Minibinder variants against a dinitrogenase cofactor biosynthesis domain protein

The target is a dinitrogenase iron-molybdenum cofactor biosynthesis domain-containing protein.

Target sequence: MQKLAIPTNGEQVASHFGRCPEFTIVEIEGDEIVKQQVIENPGHKPGFLPRFLNEKGVDFILAGGMGRKAVNLFDENNIEVVTGATGEIDTVIKSYLANSLETEEDICDHDHDDHDCDH

Starting binder sequence: SSFYERVLRAIRLEFRNAVRIVLETARPNRLRFRVYTSDGRRFLVRAFRKRDGGFTLRFLALRPHHR

This is the structural model for those sequences.
């Protein structure tokens, strides 16, 4: 059983995990979706989100962009991070399950003139 | 053989043209590798341990970092 979180804005993957209105939570058994639901982002500071998602049983987050500090916090909470996901939520999920997903890795370093990161 | 060794063997079977396989993250029930193939492609490959001693592989392609 895998539980995947995707930062969500409408029907699209959100560009940044900490500022998205919602998370799409997908429970996967083998190659099949067992459950898919949308939950509100609790809106707390970045250190809260990894623990919040871990308490929901999330073991993997597939995000658009994420800062290096946030990646480390997810890692400490046993949530694996993949960045660079874009496009429609349903398309990304289908591509992931088919092992056909492509992403452009998007992790901000601590340098403020890199990507549009809040860290 | 260990979970790590079994996963690595499966990666080599799935990616027969792999020229470099780098372990990025290791957890008791999860492994993550970055796999480089001879055609210049890169993949993130993740393994998830099952209770019965088997595992599931998931992978995705990484688009070129520089265009």

The structures and outcomes here are all model predictions, untested by experiment.

The first design changes the binder's Arg34 to His, and the likely effect is that binding gets neither stronger nor weaker. Arg34, on strand 2, forms a salt bridge with target Glu105, whereas histidine finds no lasting partner. New contacts elsewhere, including a bridge from binder Arg63 to target Glu102, may compensate. The starting binder remains the current lead.

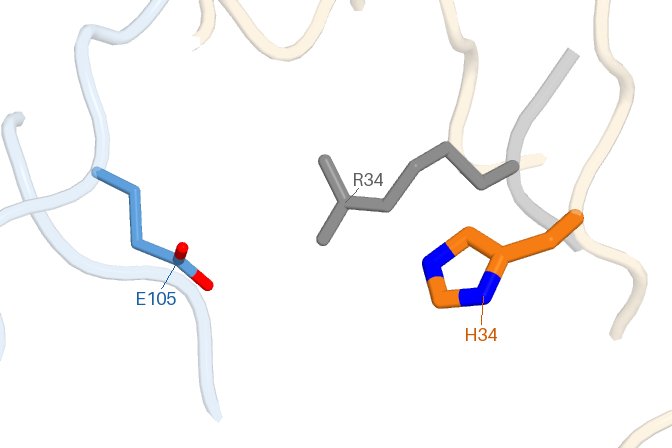
Arg34 to His near target Glu105, with the old side chain gray, the new one orange and the target blue. Only one of the repeated predictions is pictured each time, with dashes for its possible hydrogen bonds; the discussion ignores those that don't recur across predictions.

Relative to the current lead, Arg46 to Phe on strand 3 makes the predicted interaction far stronger. Arginine's salt bridge to target Glu80 and hydrogen bond to Tyr96 go, but the ring still lies against target Phe60 and Glu80 and also reaches Val82. Binder Phe48 now meets target Phe60 too. This patch apparently rewards hydrophobic cover more than charge pairing. The design becomes the current lead.

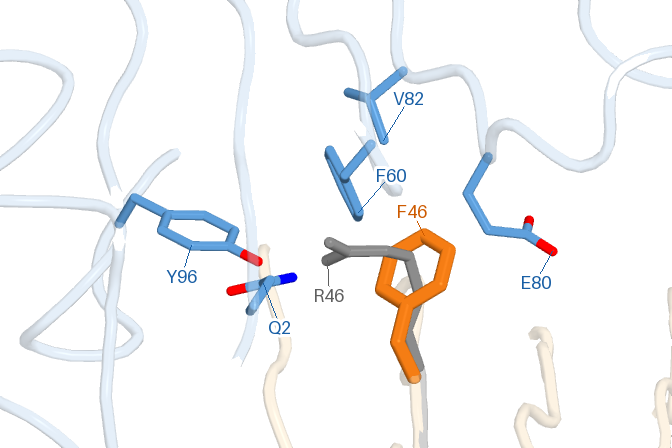
Arg46 to Phe among target Phe60, Glu80, Val82 and Tyr96.

After Arg32 to Asp on strand 2, the binder is expected to show a large loss in affinity. Arg32 rests against target Glu80, pairs with its charge and hydrogen bonds to the backbone of Val81. Aspartate gives all this up and sets a negative charge beside Glu80, which probably adds repulsion. Arg32 stays.

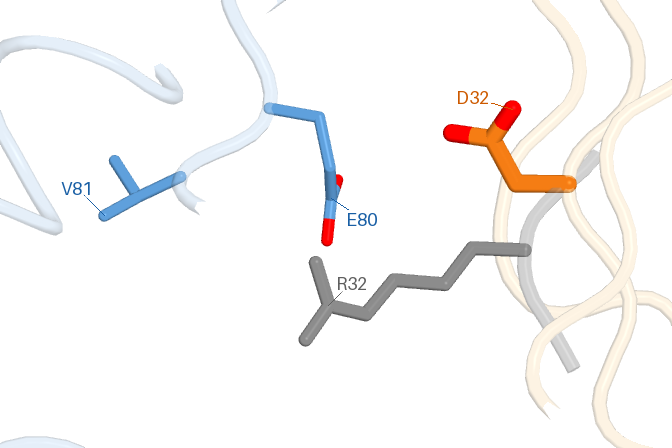
Arg32 to Asp beside target Glu80 and Val81.

The computed verdict on Leu60 to Val, on strand 4, is unchanged binding. Leucine sits against target Val82 and Leu101, while the shorter valine keeps Leu101 and exchanges Val82 for Thr103. It looks like an even trade, and the current lead keeps leucine.

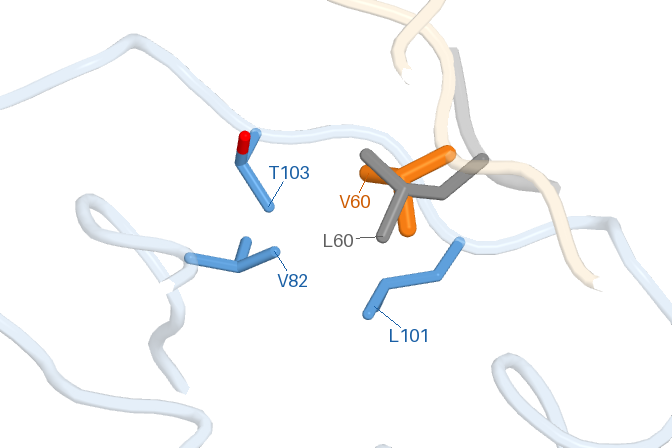
Leu60 to Val with target Val82, Leu101 and Thr103.

His66 to Tyr, in the binder's tail, likely leaves binding neither stronger nor weaker. Histidine only grazes target Glu104 and tyrosine settles on nothing, so there seems little at stake here. The mutation is dropped.

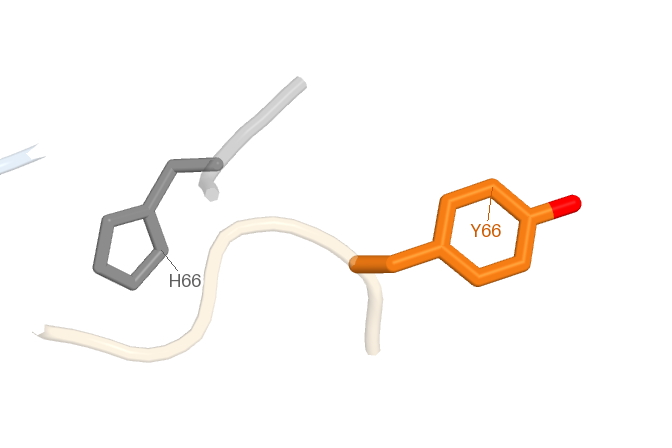
His66 to Tyr, with the old binder overlaid on the new pose.

Compared with the current lead, Leu62 to Glu on strand 4 leaves the modelled interaction about as strong. Packing against target Glu105 gives way to a close approach of like charges, and binder Arg34 loses its bridge to that glutamate. These contacts do not explain why the mutation is tolerated. Leu62 is retained.

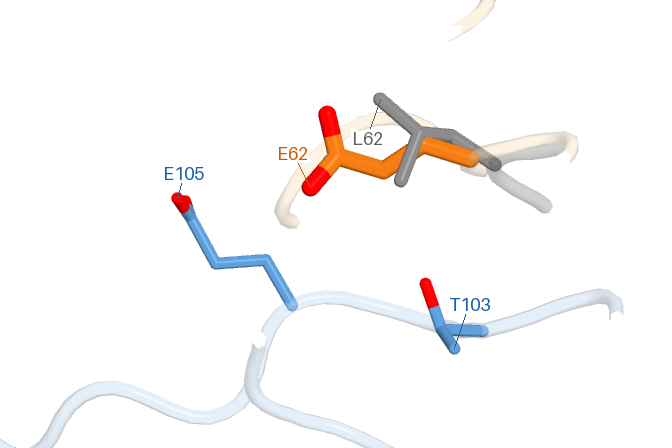
Leu62 to Glu near target Thr103 and Glu105.

With Arg30 to Val on strand 2, the binder shows a predicted gain in affinity. In the current lead, Arg30 bridges to target Asp59 and lies against Asn78, hydrogen bonding to its backbone. Valine instead leans on target Glu80. That packing, perhaps with valine's preference for strands, seems to outweigh the lost polar contacts. This design is now the current lead.

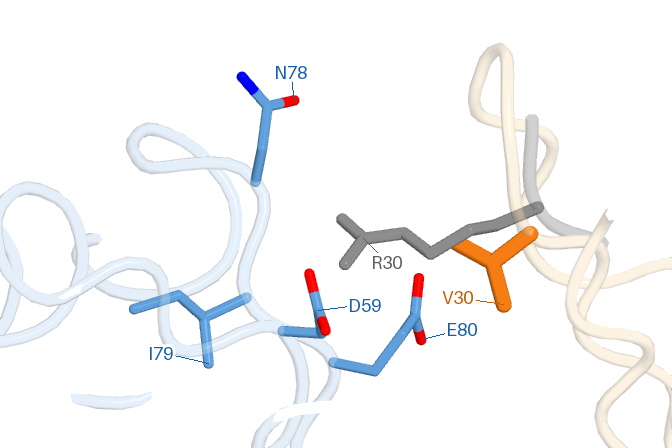
Arg30 to Val with target Asp59, Asn78, Ile79 and Glu80.

For Val30 to Tyr, the predicted verdict is sharply reduced binding. Tyrosine keeps the packing against target Glu80 and even hydrogen bonds to it. However, binder Arg27 loses its bridge to Glu80 and its bond to the backbone of target Asp75, and binder Arg32 lets go of target Val81. The large ring may disturb its neighbors, and Val30 stays.

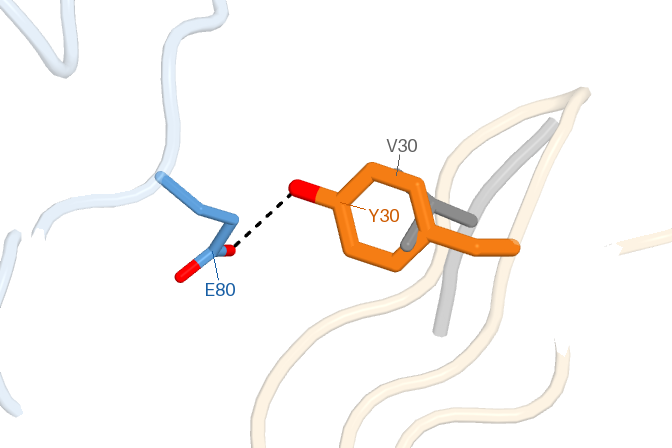
Val30 to Tyr beside target Glu80.

The likely effect of Arg63 to Pro, in the loop after strand 4, is that binding gets much weaker. Arg63 runs along target Glu102, Thr103 and Glu104, with a salt bridge to Glu102 and a backbone-to-backbone hydrogen bond with Thr103. Proline keeps only the Glu104 contact, and the binder shifts on the target. Its constrained backbone and missing amide hydrogen plausibly spoil the pairing. It is not kept.

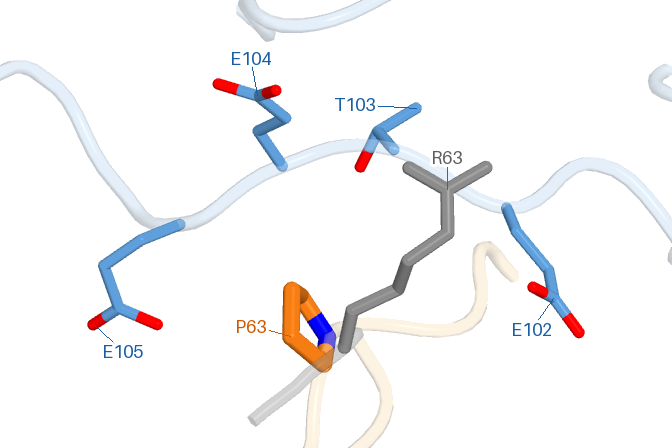
Arg63 to Pro along target Glu102 through Glu105.

Against the current lead, Leu57 to Val on strand 4 makes the computed interaction neither stronger nor weaker. Both residues merely brush target Asn99, so shortening the side chain appears to cost nothing. Leucine remains.

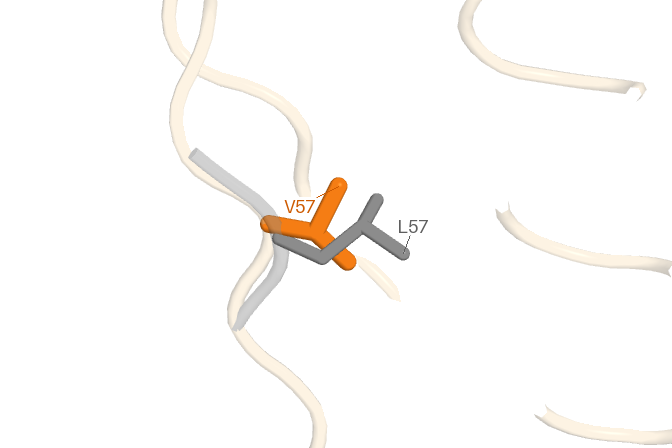
Leu57 to Val on the binder.

After Leu57 to Phe, the binder is expected to match the current lead in affinity. The ring also just skims target Asn99, suggesting that this position contributes little whether its side chain is small or large. The current lead stands.

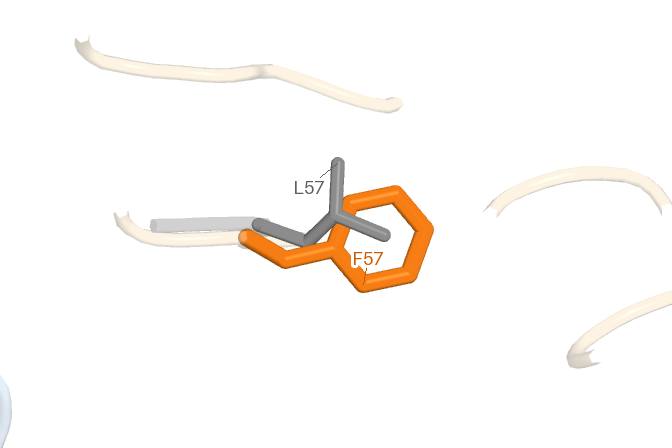
Leu57 to Phe on the binder.

The modelled verdict on Arg32 to Ile together with Leu62 to Ala is reduced binding. Isoleucine still touches target Glu80 but loses the salt bridge and the hydrogen bond to Val81. Alanine gives up target Glu105 and hardly reaches Thr103, while binder Arg27 loses its hold on target Asp75. Losing Arg32 is a plausible cause, given the aspartate result, but the mutations are not tested separately. Neither is kept.

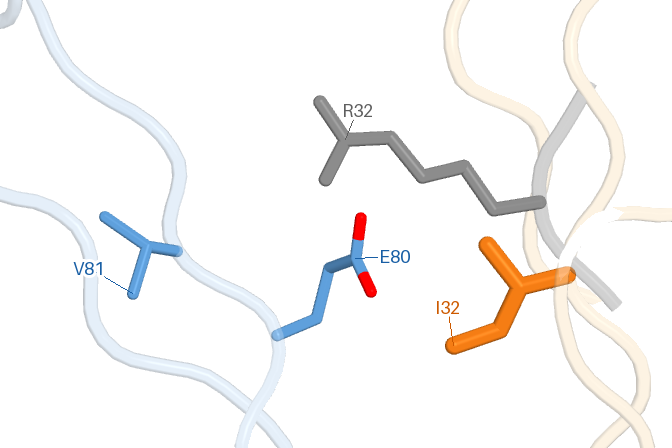
Arg32 to Ile beside target Glu80 and Val81.

Combining Leu60 to Pro with Arg63 to Lys likely makes binding far weaker. Leucine's packing against target Val82 and Leu101 dwindles to glancing contact with Leu101 and Thr103. Lysine, though still positive, keeps neither the bridge to target Glu102 nor the backbone bond with Thr103. Proline may distort strand 4 and the loop beyond it, although either mutation could contribute. Both are discarded.

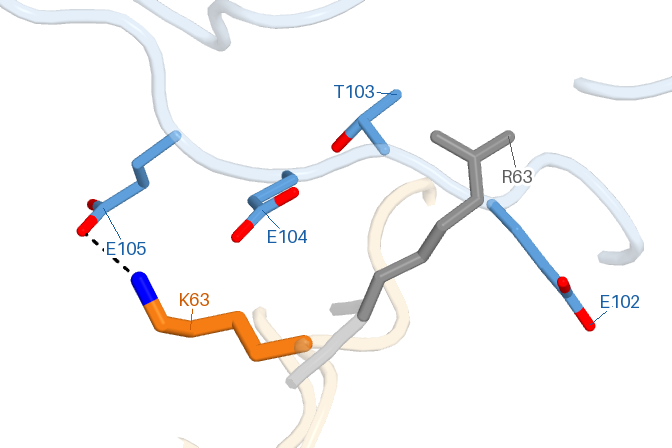
Arg63 to Lys along target Glu102 through Glu105.

Relative to the current lead, Phe59 to Ile with Leu60 to Ile makes the predicted interaction stronger. Binder position 59 preserves its packing and backbone hydrogen bond with target Asn99. Binder Ile60 holds target Val82 and Leu101 and adds Tyr96 and Thr103, though binder Val30 slips off target Glu80. Broader packing and isoleucine's liking for strands may both help, but the credit belongs to the pair. Both go into the current lead.

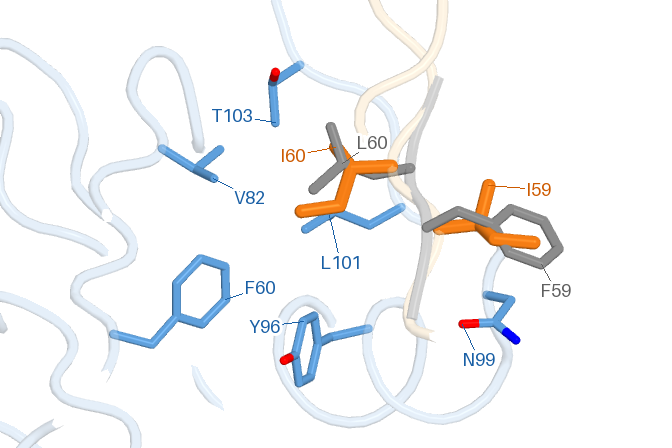
Phe59 to Ile and Leu60 to Ile with target Val82, Tyr96, Asn99, Leu101 and Thr103.

After Leu62 to Arg and Arg63 to His, predicted affinity is on a par with the current lead. Arg62 adds hydrogen bonds to target Thr103 and the backbone of Thr83. His63 replaces the salt bridge to target Glu102 with a hydrogen bond and pairs its backbone with Thr103 and Glu105. The added polar contacts may only repay the lost bridge and the cost of shedding water. Neither mutation is carried forward.

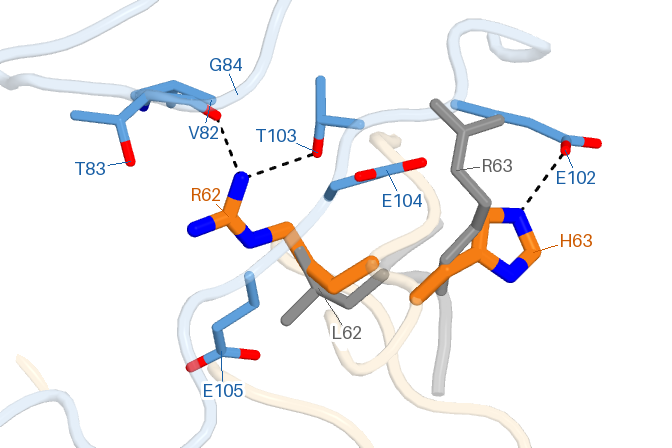
Leu62 to Arg and Arg63 to His with target Thr83, Glu102, Thr103 and Glu105.

The computed verdict on Thr25 to Ile with Ile60 to Val is greatly reduced binding. On strand 1, either residue at position 25 contacts target Glu80, but binder Arg32 stops packing there. Valine keeps target Val82 and Leu101 while losing Tyr96 and Thr103. Since valine is tolerated in place of Leu60 in an earlier design, it may not be the whole cause, and crowding near Glu80 could matter too. The current lead is unchanged.

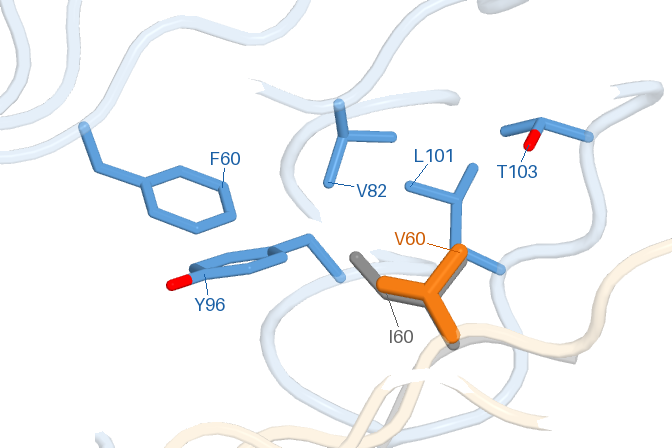
Ile60 to Val among target Phe60, Val82, Tyr96, Leu101 and Thr103.

The best design overall carries Arg30 to Val, Arg46 to Phe, Phe59 to Ile and Leu60 to Ile. It is predicted to bind far better than the start, and its interface is modelled with confidence.

Final binder sequence: SSFYERVLRAIRLEFRNAVRIVLETARPNVLRFRVYTSDGRRFLVFAFRKRDGGFTLRIIALRPHHR

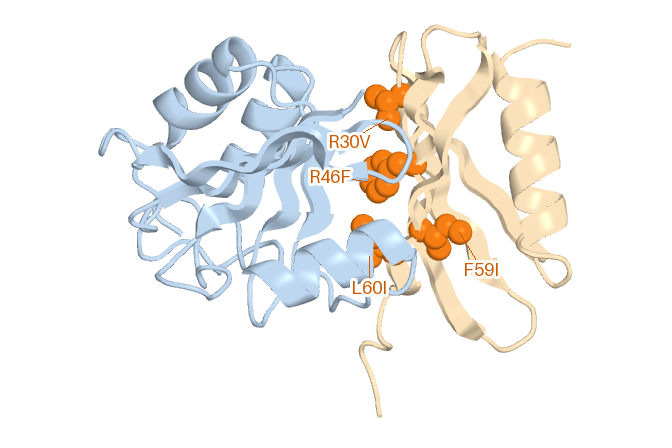
The final complex, with the target pale blue, the binder pale orange and side chains that differ from the start as orange spheres.

The predictions favor hydrophobic cover for target Phe60, Val82, Tyr96 and Leu101, supplied by an aromatic ring at binder position 46 and isoleucine at 60, alongside Ile59. They also favor backbone hydrogen bonds from binder positions 59, 61 and 63 to target Asn99, Leu101 and Thr103. Around this core, arginines meet the target's acids: binder Arg32 pairs with Glu80, Arg27 with Asp75 and Glu80, Arg58 with Asp31, Arg63 with Glu102, and Arg34 and Arg42 with Glu105. The case for positive charge is clearest at 32, while position 30 does best with compact valine, and 34, 57, 62 and 66 tolerate the single mutations tried. The predictions argue against an acid at binder position 32, a bulky ring at 30, and proline in strand 4 or just beyond it.